Tuning a nanobody against an archaeal nucleotidyl transferase domain protein

An arginine projects from a helix of the target, a polymerase nucleotidyl transferase domain-containing protein from the DPANN group, and meets the backbone of a nanobody's CDR3 loop. Beside it lies a hydrophobic patch bordered by glutamates and asparagines. All structures here are models, so every effect on binding is a prediction rather than a measurement.

Target: MKTEIEIIKLFIREKKPKTIREISRALEKDYKIIHTAVQLLVNKSIIITETIGSSTLCRLSNNYGIEVYTAESERREKILQNKNIEQINKEINTKIKTSFYILLLFGSYAKNKQTKNSDIDLIFISNEKDFENKVSDIINLIPLKVHALTFTEEEFIRMKNNKELNIVKEGIENNIILYDIEGYYRIKNA

Starting nanobody: QVQLVESGGGLVQAGGSLRLSCAASGITDGIDMMGWYRQAPGKERELVAGIMLKNGFMYYADSVKGRFTISRDNAKNTVYLQMNSLKPEDTAVYYCAALDIEDDGDYYWGQGTQVTVSS

A model of the two together, with the target as the first chain:
């Protein structure tokens, strides 16, 4: 696994700009190794740097590519080791009878703060007709505590762009993409 | 146009409870969400709790989860916030809000009600 992917995962989790020293500490890797990996990501326009005083701050750009999608895929594979999340994802994928949706896990599970009694919080984004009812029919058959929100793409984008904090913005801040990584990044930047 | 009227704020000792009410009037047909925000001096306004009117889905900020309960009286277009186990850090002006998702920037706000939690 490349250090570049670990840096990207860090910025997906912790979106605030960071110095190379802060990245080095967070990933417990040598400063020179992190510096080299950051330069590779800057050359690919995946990381943007800004110098403020004597400090250089790094952040994730809006120019996403294969490295970002690889990082998200690895984050998804890790959460799917949880049997309950894997079961839900499998039930939805097999029973929803469409490929035109985005599925996000958010809330305590996405933050790795879940307990035995935590609800599984989901956001679906789809323009499919009657999609909310299809989701409800599937979710109601699963013997787990699942809360699902359903939005069209337009609804999601409008809430994302609102000045005030809302549940969509909280979901954007802390999520794991269970289905359609590329679709998510398209609407996230819309 | 929607008008929101809050009530129920006040002074309470830490560990105590308050119940906030927000009555909505006017043209409410386009409202997708109602909820509560709060703002402490010198801080940004933050979401406390909300309810999606279409399906009743309720959501809470992490800082209040398990202590606060949002609820709705469907017949009266009224939303409540039951605040239990109050802490000094809950001290803020609490605003009722309503959102029409289809028009960016069309949050409707109440005038706010002060909640003060003494230690």
């Amino acid at each position: 696994m490349k250090t570049e992917i670990e840096i990207i995962k860090l910025f997906i989790r912790e979106k605030k700009p960071k110095t190379i020293r802060e990245i080095s500490r967070a990933l417990e890797k040598d400063y020179k190794i992190i510096h080299t990996a950051v330069q590779l990501l800057v050359n690919k326009s995946i990381i943007i740097t800004e110098t403020i005083g004597s400090s250089t701050l790094c952040r994730l750009s809006n120019n996403y590519g294969i490295e970002v999608y690889t990082a998200e895929s690895e984050r998804r594979e890790k959460i799917l080791q949880n049997k309950n999340i894997e079961q839900i994802n499998k039930e939805i994928n097999t029973k929803i009878k469409t490929s035109f949706y985005i599925l996000l896990l958010f809330g305590s599970y996405a933050k790795n703060k879940q307990t035995k009694n935590s609800d599984i919080d989901l956001i679906f984004i789809s323009n499919e007709k009657d999609f909310e009812n299809k989701v409800s029919d599937i979710i109601n058959l699963i013997p787990l505590k699942v809360h699902a929100l359903t939005f069209t793409e337009e609804e999601f984008i409008r809430m994302k762009n609102n000045k005030e904090l809302n549940i969509v913005k909280e979901g954007i801040e802390n999520n794991i993409i269970l289905y359609d990584i590329e679709g998510y990044y398209r609407i996230k930047n819309a | 146009q929607v008008q929101l009227v809050e009530s129920g704020g006040g002074l309470v000792q830490a560990g105590g409870s308050l119940r906030l009410s927000c009555a909505a009037s006017g043209i409410t047909d386009g409202i997708d969400m109602m909820g509560w925000y709060r703002q402490a001096p010198g801080k940004e306004r933050e979401l406390v709790a909300g309810i999606m009117l279409k399906n009743g889905f309720m959501y809470y900020a992490d800082s209040v989860k398990g202590r606060f309960t949002i609820s709705r009286d469907n017949a009266k277009n009224t939303v409540y916030l039951q605040m239990n186990s109050l802490k000094p850090e809950d001290t803020a002006v609490y605003y009722c809000a309503a959102l029409d998702i289809e028009d960016d920037g069309d949050y409707y706000w109440g005038q706010g009600t002060q909640v003060t939690v003494s230690s």

Numbering runs sequentially along each chain, with no antibody scheme. In the starting CDR3, Glu102 makes that backbone hydrogen bond to target Arg158, and Ile101 rests against target Glu155, Arg158 and Met159. In CDR2, Phe57 covers target His147 and Leu149, while Lys54 pairs with target Glu132. Framework Arg45 forms a salt bridge with target Glu164.

Each step is made on the best design so far, called the reference, and compared with it.

1. What does D104G/Y107D do in CDR3? Result: computed binding goes down sharply. In the reference, binder Tyr107 lies against target Asn162 and Glu164, and binder Asp104 grazes target Arg158. The variant cannot be placed reliably. Trading a ring for a negative charge beside a glutamate may contribute.

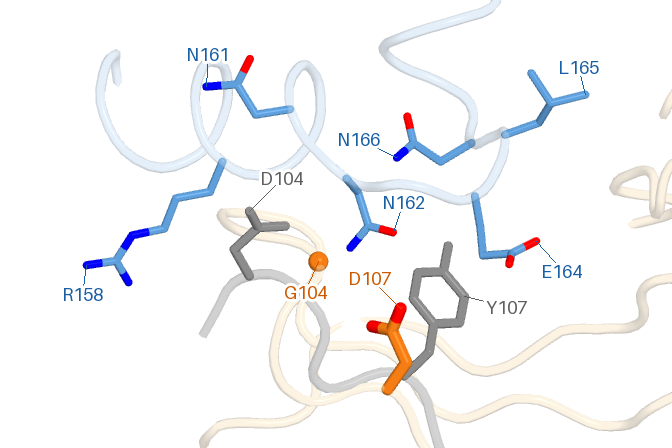
D104G/Y107D laid onto the reference pose near target Arg158, Asn162 and Glu164, with old side chains gray, new ones orange and target residues blue. These views use one predicted model apiece and draw its polar contacts as dashes; some don't hold up in repeat predictions, and the text doesn't count them.

2. How does E102R/Y107L fare? Result: it ranks far lower, and its pose is uncertain. Leucine may be a poor stand-in for the tyrosine ring against target Asn162 and Glu164, while binder Arg102 would bring positive charge toward target Arg158.

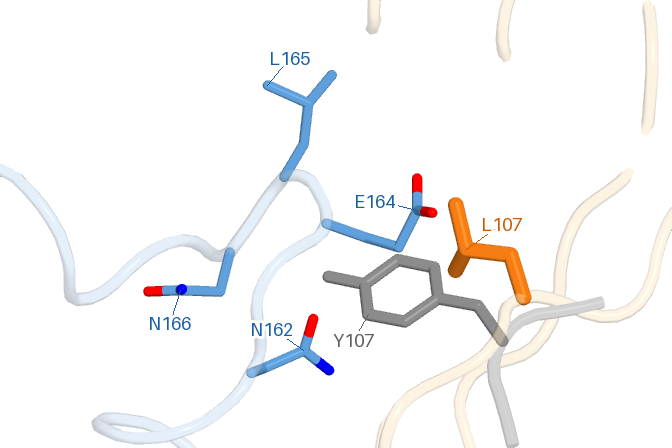
Y107L beside target Asn162 and Glu164.

3. What about F57P/L99F/E102D? Result: the set is predicted to destabilize the complex greatly. No dependable pose emerges. Proline removes the ring that covers target His147 and Leu149 and constrains the backbone, but the bulkier residue near target Met159 or the shorter acid near target Arg158 could also matter.

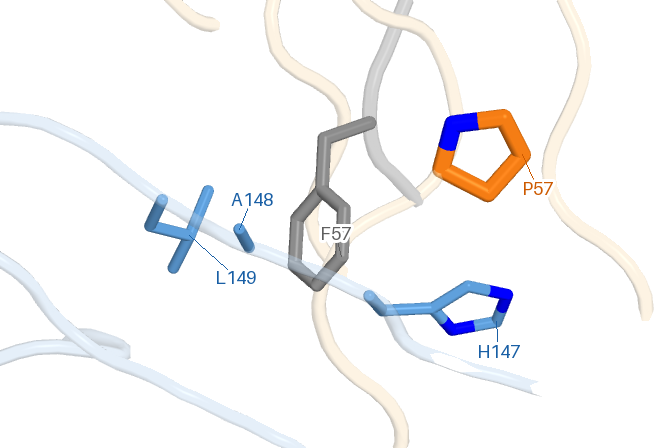
F57P laid onto the reference pose near target His147 and Leu149.

4. What happens with L99M/E102S? Result: computed binding goes up, and this becomes the reference. Binder Leu99 only brushes target Met159 and Asn162, whereas the flexible Met99 settles against that methionine. Binder Ser102 keeps the hydrogen bond to target Arg158, which runs through the backbone and needs no acidic side chain. Binder Phe57 also gains contact with target Phe106. Better hydrophobic packing is a plausible cause, though neither substitution is tested alone.

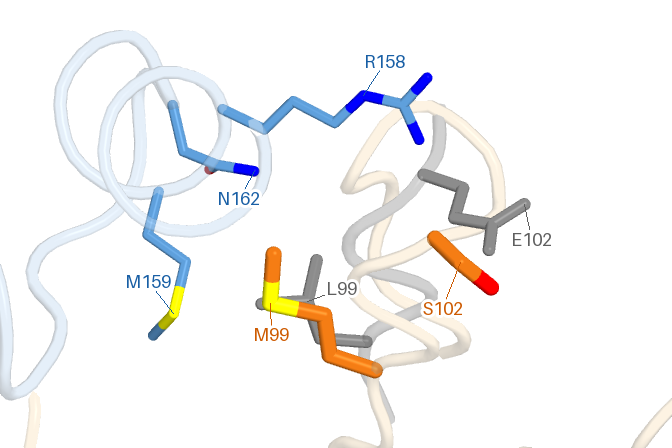
L99M/E102S with target Arg158, Met159 and Asn162.

5. What does G105L do by itself? Result: it is computed to be strongly unfavorable. Binder Gly105 hydrogen-bonds through its backbone to target Asn162, and the leucine variant has no trustworthy pose. Glycine may allow a loop shape that larger residues adopt less easily.

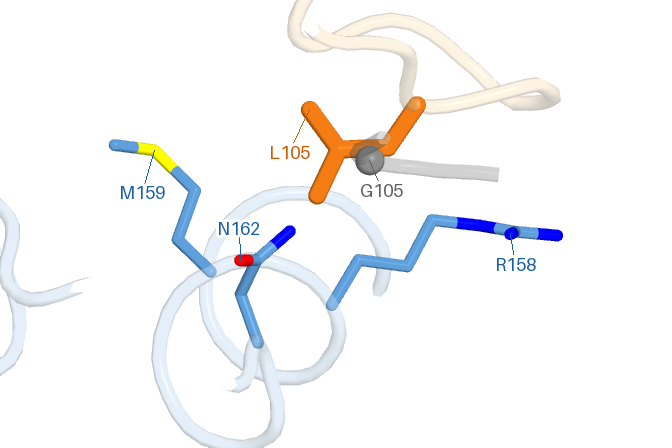
G105L near target Arg158, Met159 and Asn162.

6. How does N55F/F57Y/Y107R compare? Result: it ranks far below the reference. There, binder Asn55 hydrogen-bonds to the backbone of target Ala148, which a phenylalanine side chain cannot do. The ring against target Asn162 and Glu164 is also removed. With the pose unresolved, the three effects cannot be separated.

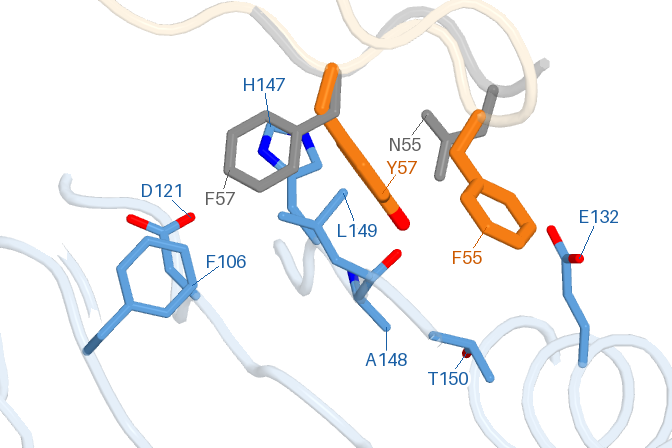
N55F/F57Y laid onto the reference pose near target Glu132, His147, Ala148 and Leu149.

7. What follows from G105N/D106K? Result: computed binding drops steeply, with no reliable placement. Both positions face target Asn162, binder Gly105 with its backbone bond and Asp106 only lightly. Losing glycine and reversing the neighboring charge may unsettle the loop.

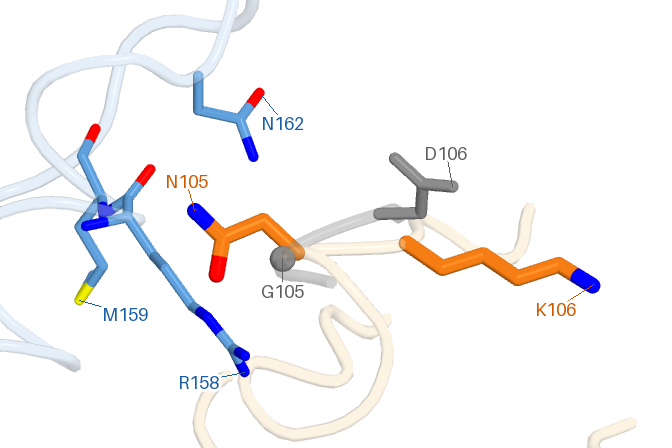
G105N/D106K near target Arg158 and Asn162.

8. And G105N/D106N? Result: it ranks lower. Binder Asn106 gains a hydrogen bond to target Asn162, and binder Asp104 a salt bridge to target Arg158, but position 105 loses its hold on the target. The penalty is smaller than in step 7, so in this pairing position 106 tolerates neutral asparagine better than lysine.

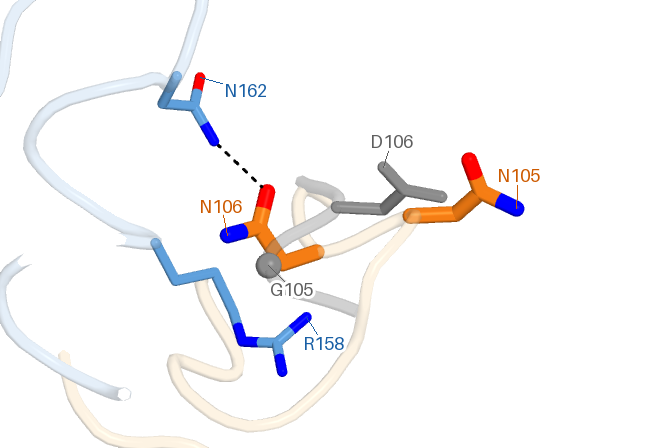
G105N/D106N near target Arg158 and Asn162, with the old binder laid onto the new pose.

9. What is the effect of I101T/S102R/D103T? Result: it is predicted to destabilize the complex severely, and the pose is left in doubt. In the reference, binder Ile101 nestles against target Phe151, Glu155 and Met159. Smaller, more polar threonine probably fills that space less well, and binder Arg102 would again sit near target Arg158.

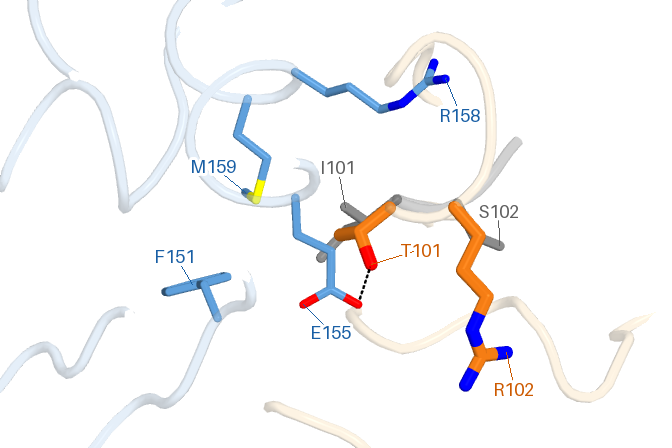
I101T/S102R with target Phe151, Glu155, Arg158 and Met159.

10. Where does I101M/D103W/G105Y land? Result: it ranks far lower. Binder Asp103 has no lasting target contact to lose, but the other substitutions alter the residue against target Phe151 and the glycine bonded to target Asn162. Crowding is possible, although there is no credible pose to confirm it.

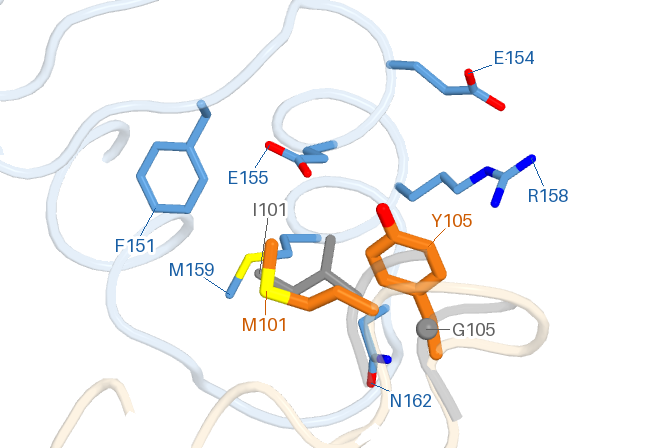
I101M/G105Y near target Phe151, Arg158, Met159 and Asn162.

11. What does N55Q change in CDR2? Result: it is predicted to stabilize the complex and is carried into the reference. Binder Asn55 bonds to the backbone of target Ala148. Glutamine, one methylene longer, instead hydrogen-bonds to target Glu132 and leans on target Leu149. Elsewhere, binder Tyr37 and Met52 gain packing against target Glu164 and Ile167, respectively. The extra reach seems to suit this border between polar and hydrophobic surface.

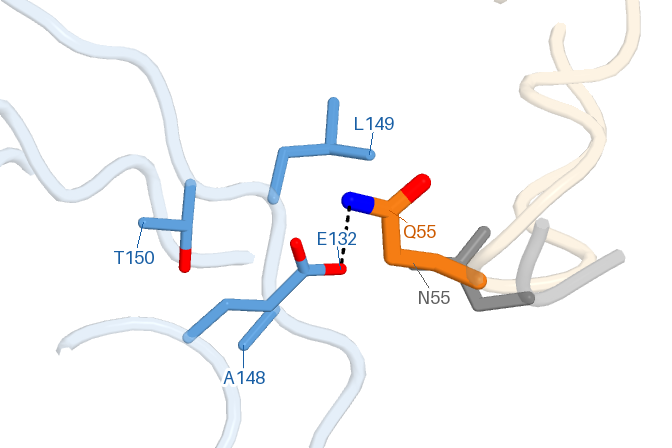
N55Q with target Glu132, Ala148 and Leu149.

12. How does D103S/G105N do? Result: computed binding goes down. Binder Ser103 skims target Arg158, as the aspartate does. Binder Asn105 keeps the backbone bond to target Asn162 and adds packing and hydrogen bonds with both of these target residues. However, binder Met52 loses target Ile167, and binder Ile101 loses target Phe151. The polar gains may come at the cost of more valuable hydrophobic packing.

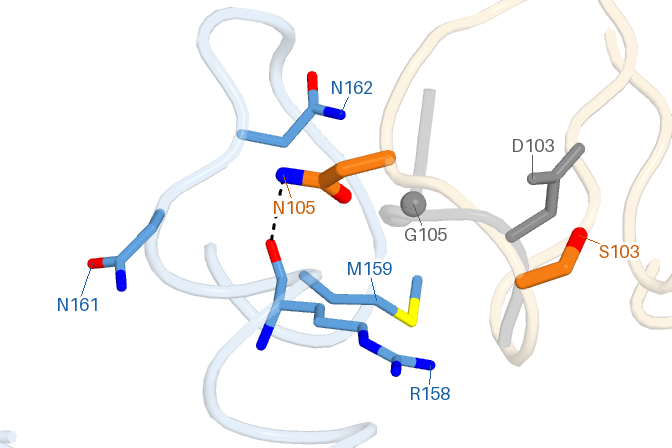
D103S/G105N beside target Arg158 and Asn162.

13. What comes of F57S/S102R? Result: the pair is computed to be highly unfavorable and yields no convincing pose. Binder Phe57 now spans target Phe106, Asp121, His147, Leu149 and Ile167, a surface serine is too small to cover. Arginine near target Arg158 may add to the damage.

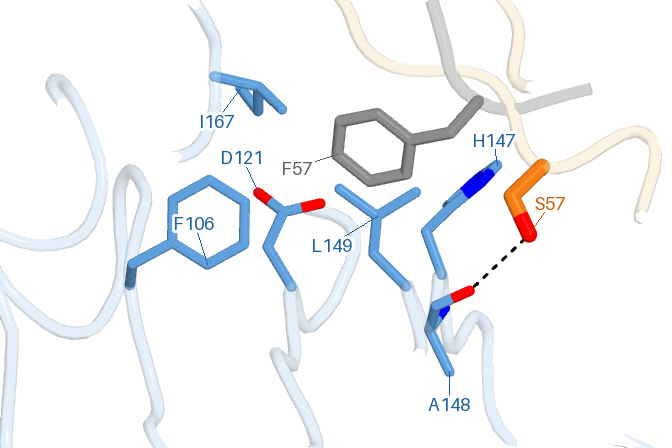
F57S among target Phe106, His147, Leu149 and Ile167.

14. What does D103P do to the loop? Result: computed binding falls a long way. Proline sits more closely against target Arg158 than aspartate does, and binder Tyr107 gains a hydrogen bond to the backbone of target Leu165. But binder Gly105 loses its bond to target Asn162, and the packing that binder Tyr37 and Met52 gain in step 11 disappears. A stiffer loop may shift the wider interface.

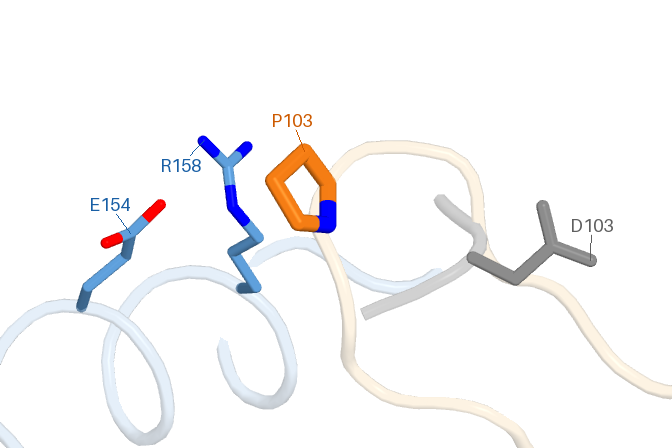
D103P near target Glu154 and Arg158, with the old binder laid onto the new pose.

15. How about I101M/Y107F? Result: it ranks far lower. Binder Met101 retains the isoleucine's partners, including target Phe151 and Met159, and binder Phe107 still lies against target Asn162 and Glu164. Only the packing of binder Tyr37 against target Glu164 is lost, so the contacts do not explain a drop this large.

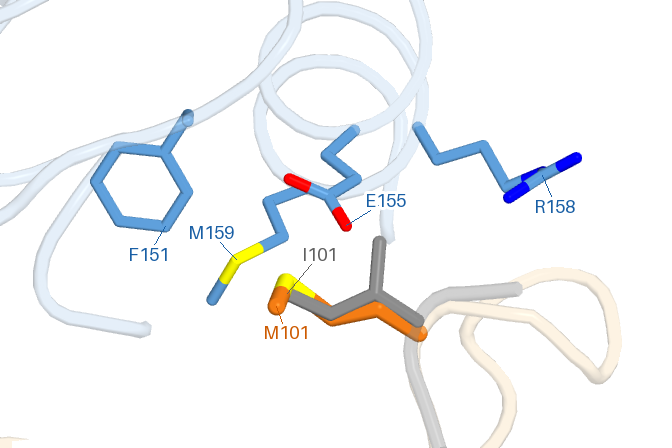
I101M with target Phe151, Glu155, Arg158 and Met159.

16. What does F57W/S102Y bring? Result: it is predicted to destabilize the complex markedly, leaving no clear pose. Tryptophan may be too large for the site around target His147 and Leu149, or tyrosine may disturb the backbone bond to target Arg158.

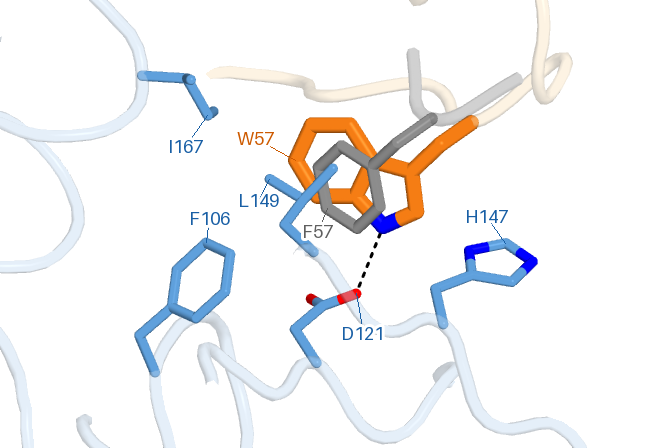
F57W among target Phe106, His147, Leu149 and Ile167.

17. Where does T28V/G56N/F57Y stand? Result: it ranks higher and becomes the reference. Binder positions 28 and 56 make no persistent target contact before or after. Binder Tyr57 meets the same target residues as phenylalanine: Phe106, Asp121, His147, Leu149 and Ile167. Its hydroxyl might suit the polar rim, but the contacts do not explain the gain, and F57Y also appears in the unfavorable step 6.

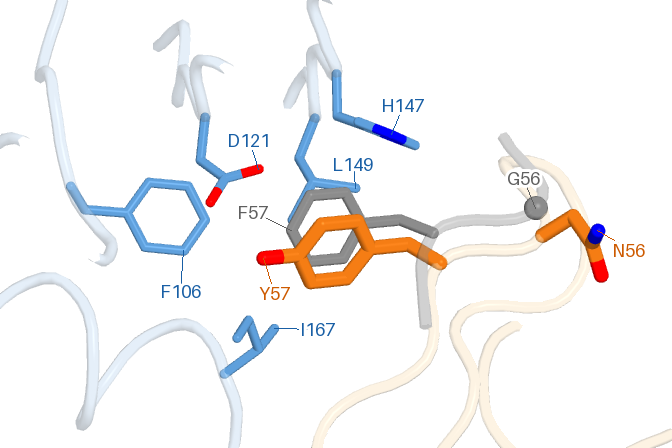
G56N/F57Y near target Phe106, Asp121, His147, Leu149 and Ile167.

18. What does G105L do in this reference? Result: computed binding goes down sharply. Binder Leu105 rests against target Arg158, but the backbone bond to target Asn162 is gone. Every variant replacing this glycine ranks lower, even one that keeps the bond, which suggests that loop shape matters too.

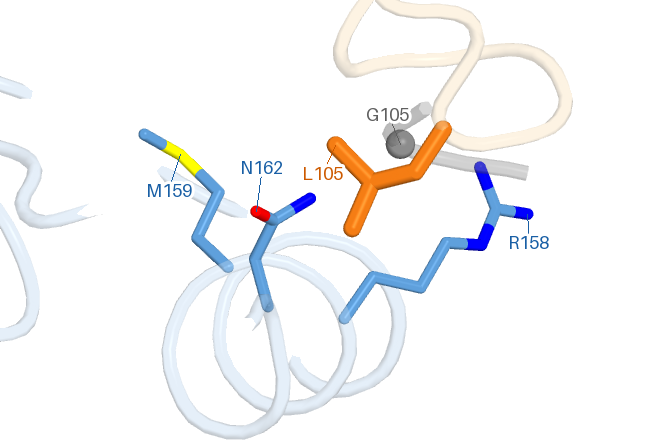
G105L with target Arg158, Met159 and Asn162.

The best design comes from step 17 and carries T28V/N55Q/G56N/F57Y/L99M/E102S. It ranks far higher than the start, and its interface is predicted with moderate confidence.

Final nanobody: QVQLVESGGGLVQAGGSLRLSCAASGIVDGIDMMGWYRQAPGKERELVAGIMLKQNYMYYADSVKGRFTISRDNAKNTVYLQMNSLKPEDTAVYYCAAMDISDDGDYYWGQGTQVTVSS

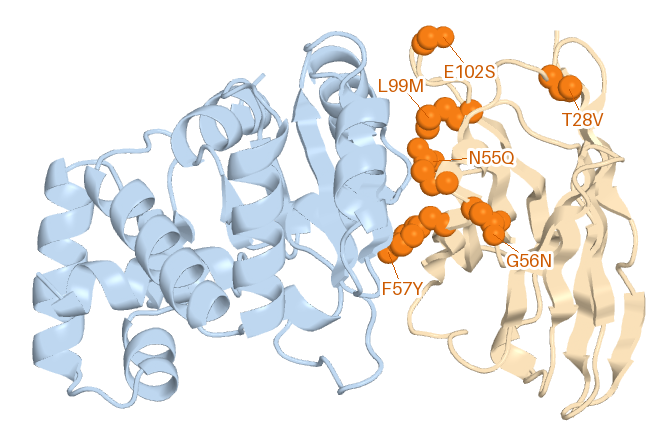
The final complex, with the target pale blue, the binder pale orange and side chains that differ from the start as orange spheres.

So what does this target want? In CDR2, the predictions favor phenylalanine or tyrosine at 57, over target Phe106, His147 and Leu149, with binder Met52 and Tyr59 against target Ile167. They prefer glutamine to asparagine at 55. In the final model it keeps its packing against target Leu149 but not its hydrogen bond, while binder Lys54 pairs with target Glu132.

In CDR3, they favor Met99 and Ile101 against target Met159, with Ser102 and Gly105 offering their backbones to target Arg158 and Asn162. Binder Tyr107 joins framework Tyr37, Arg45 and Trp109 around target Glu164.

The clearest things to avoid are leucine at binder position 105 and proline at 103. Other replacements of Gly105, changes to Ile101 or Tyr107, and arginine at 102 also rank lower, though each is seen only in combination. Overall, the predictions favor preserving hydrophobic packing and the CDR3 backbone bonds over adding contacts at their expense.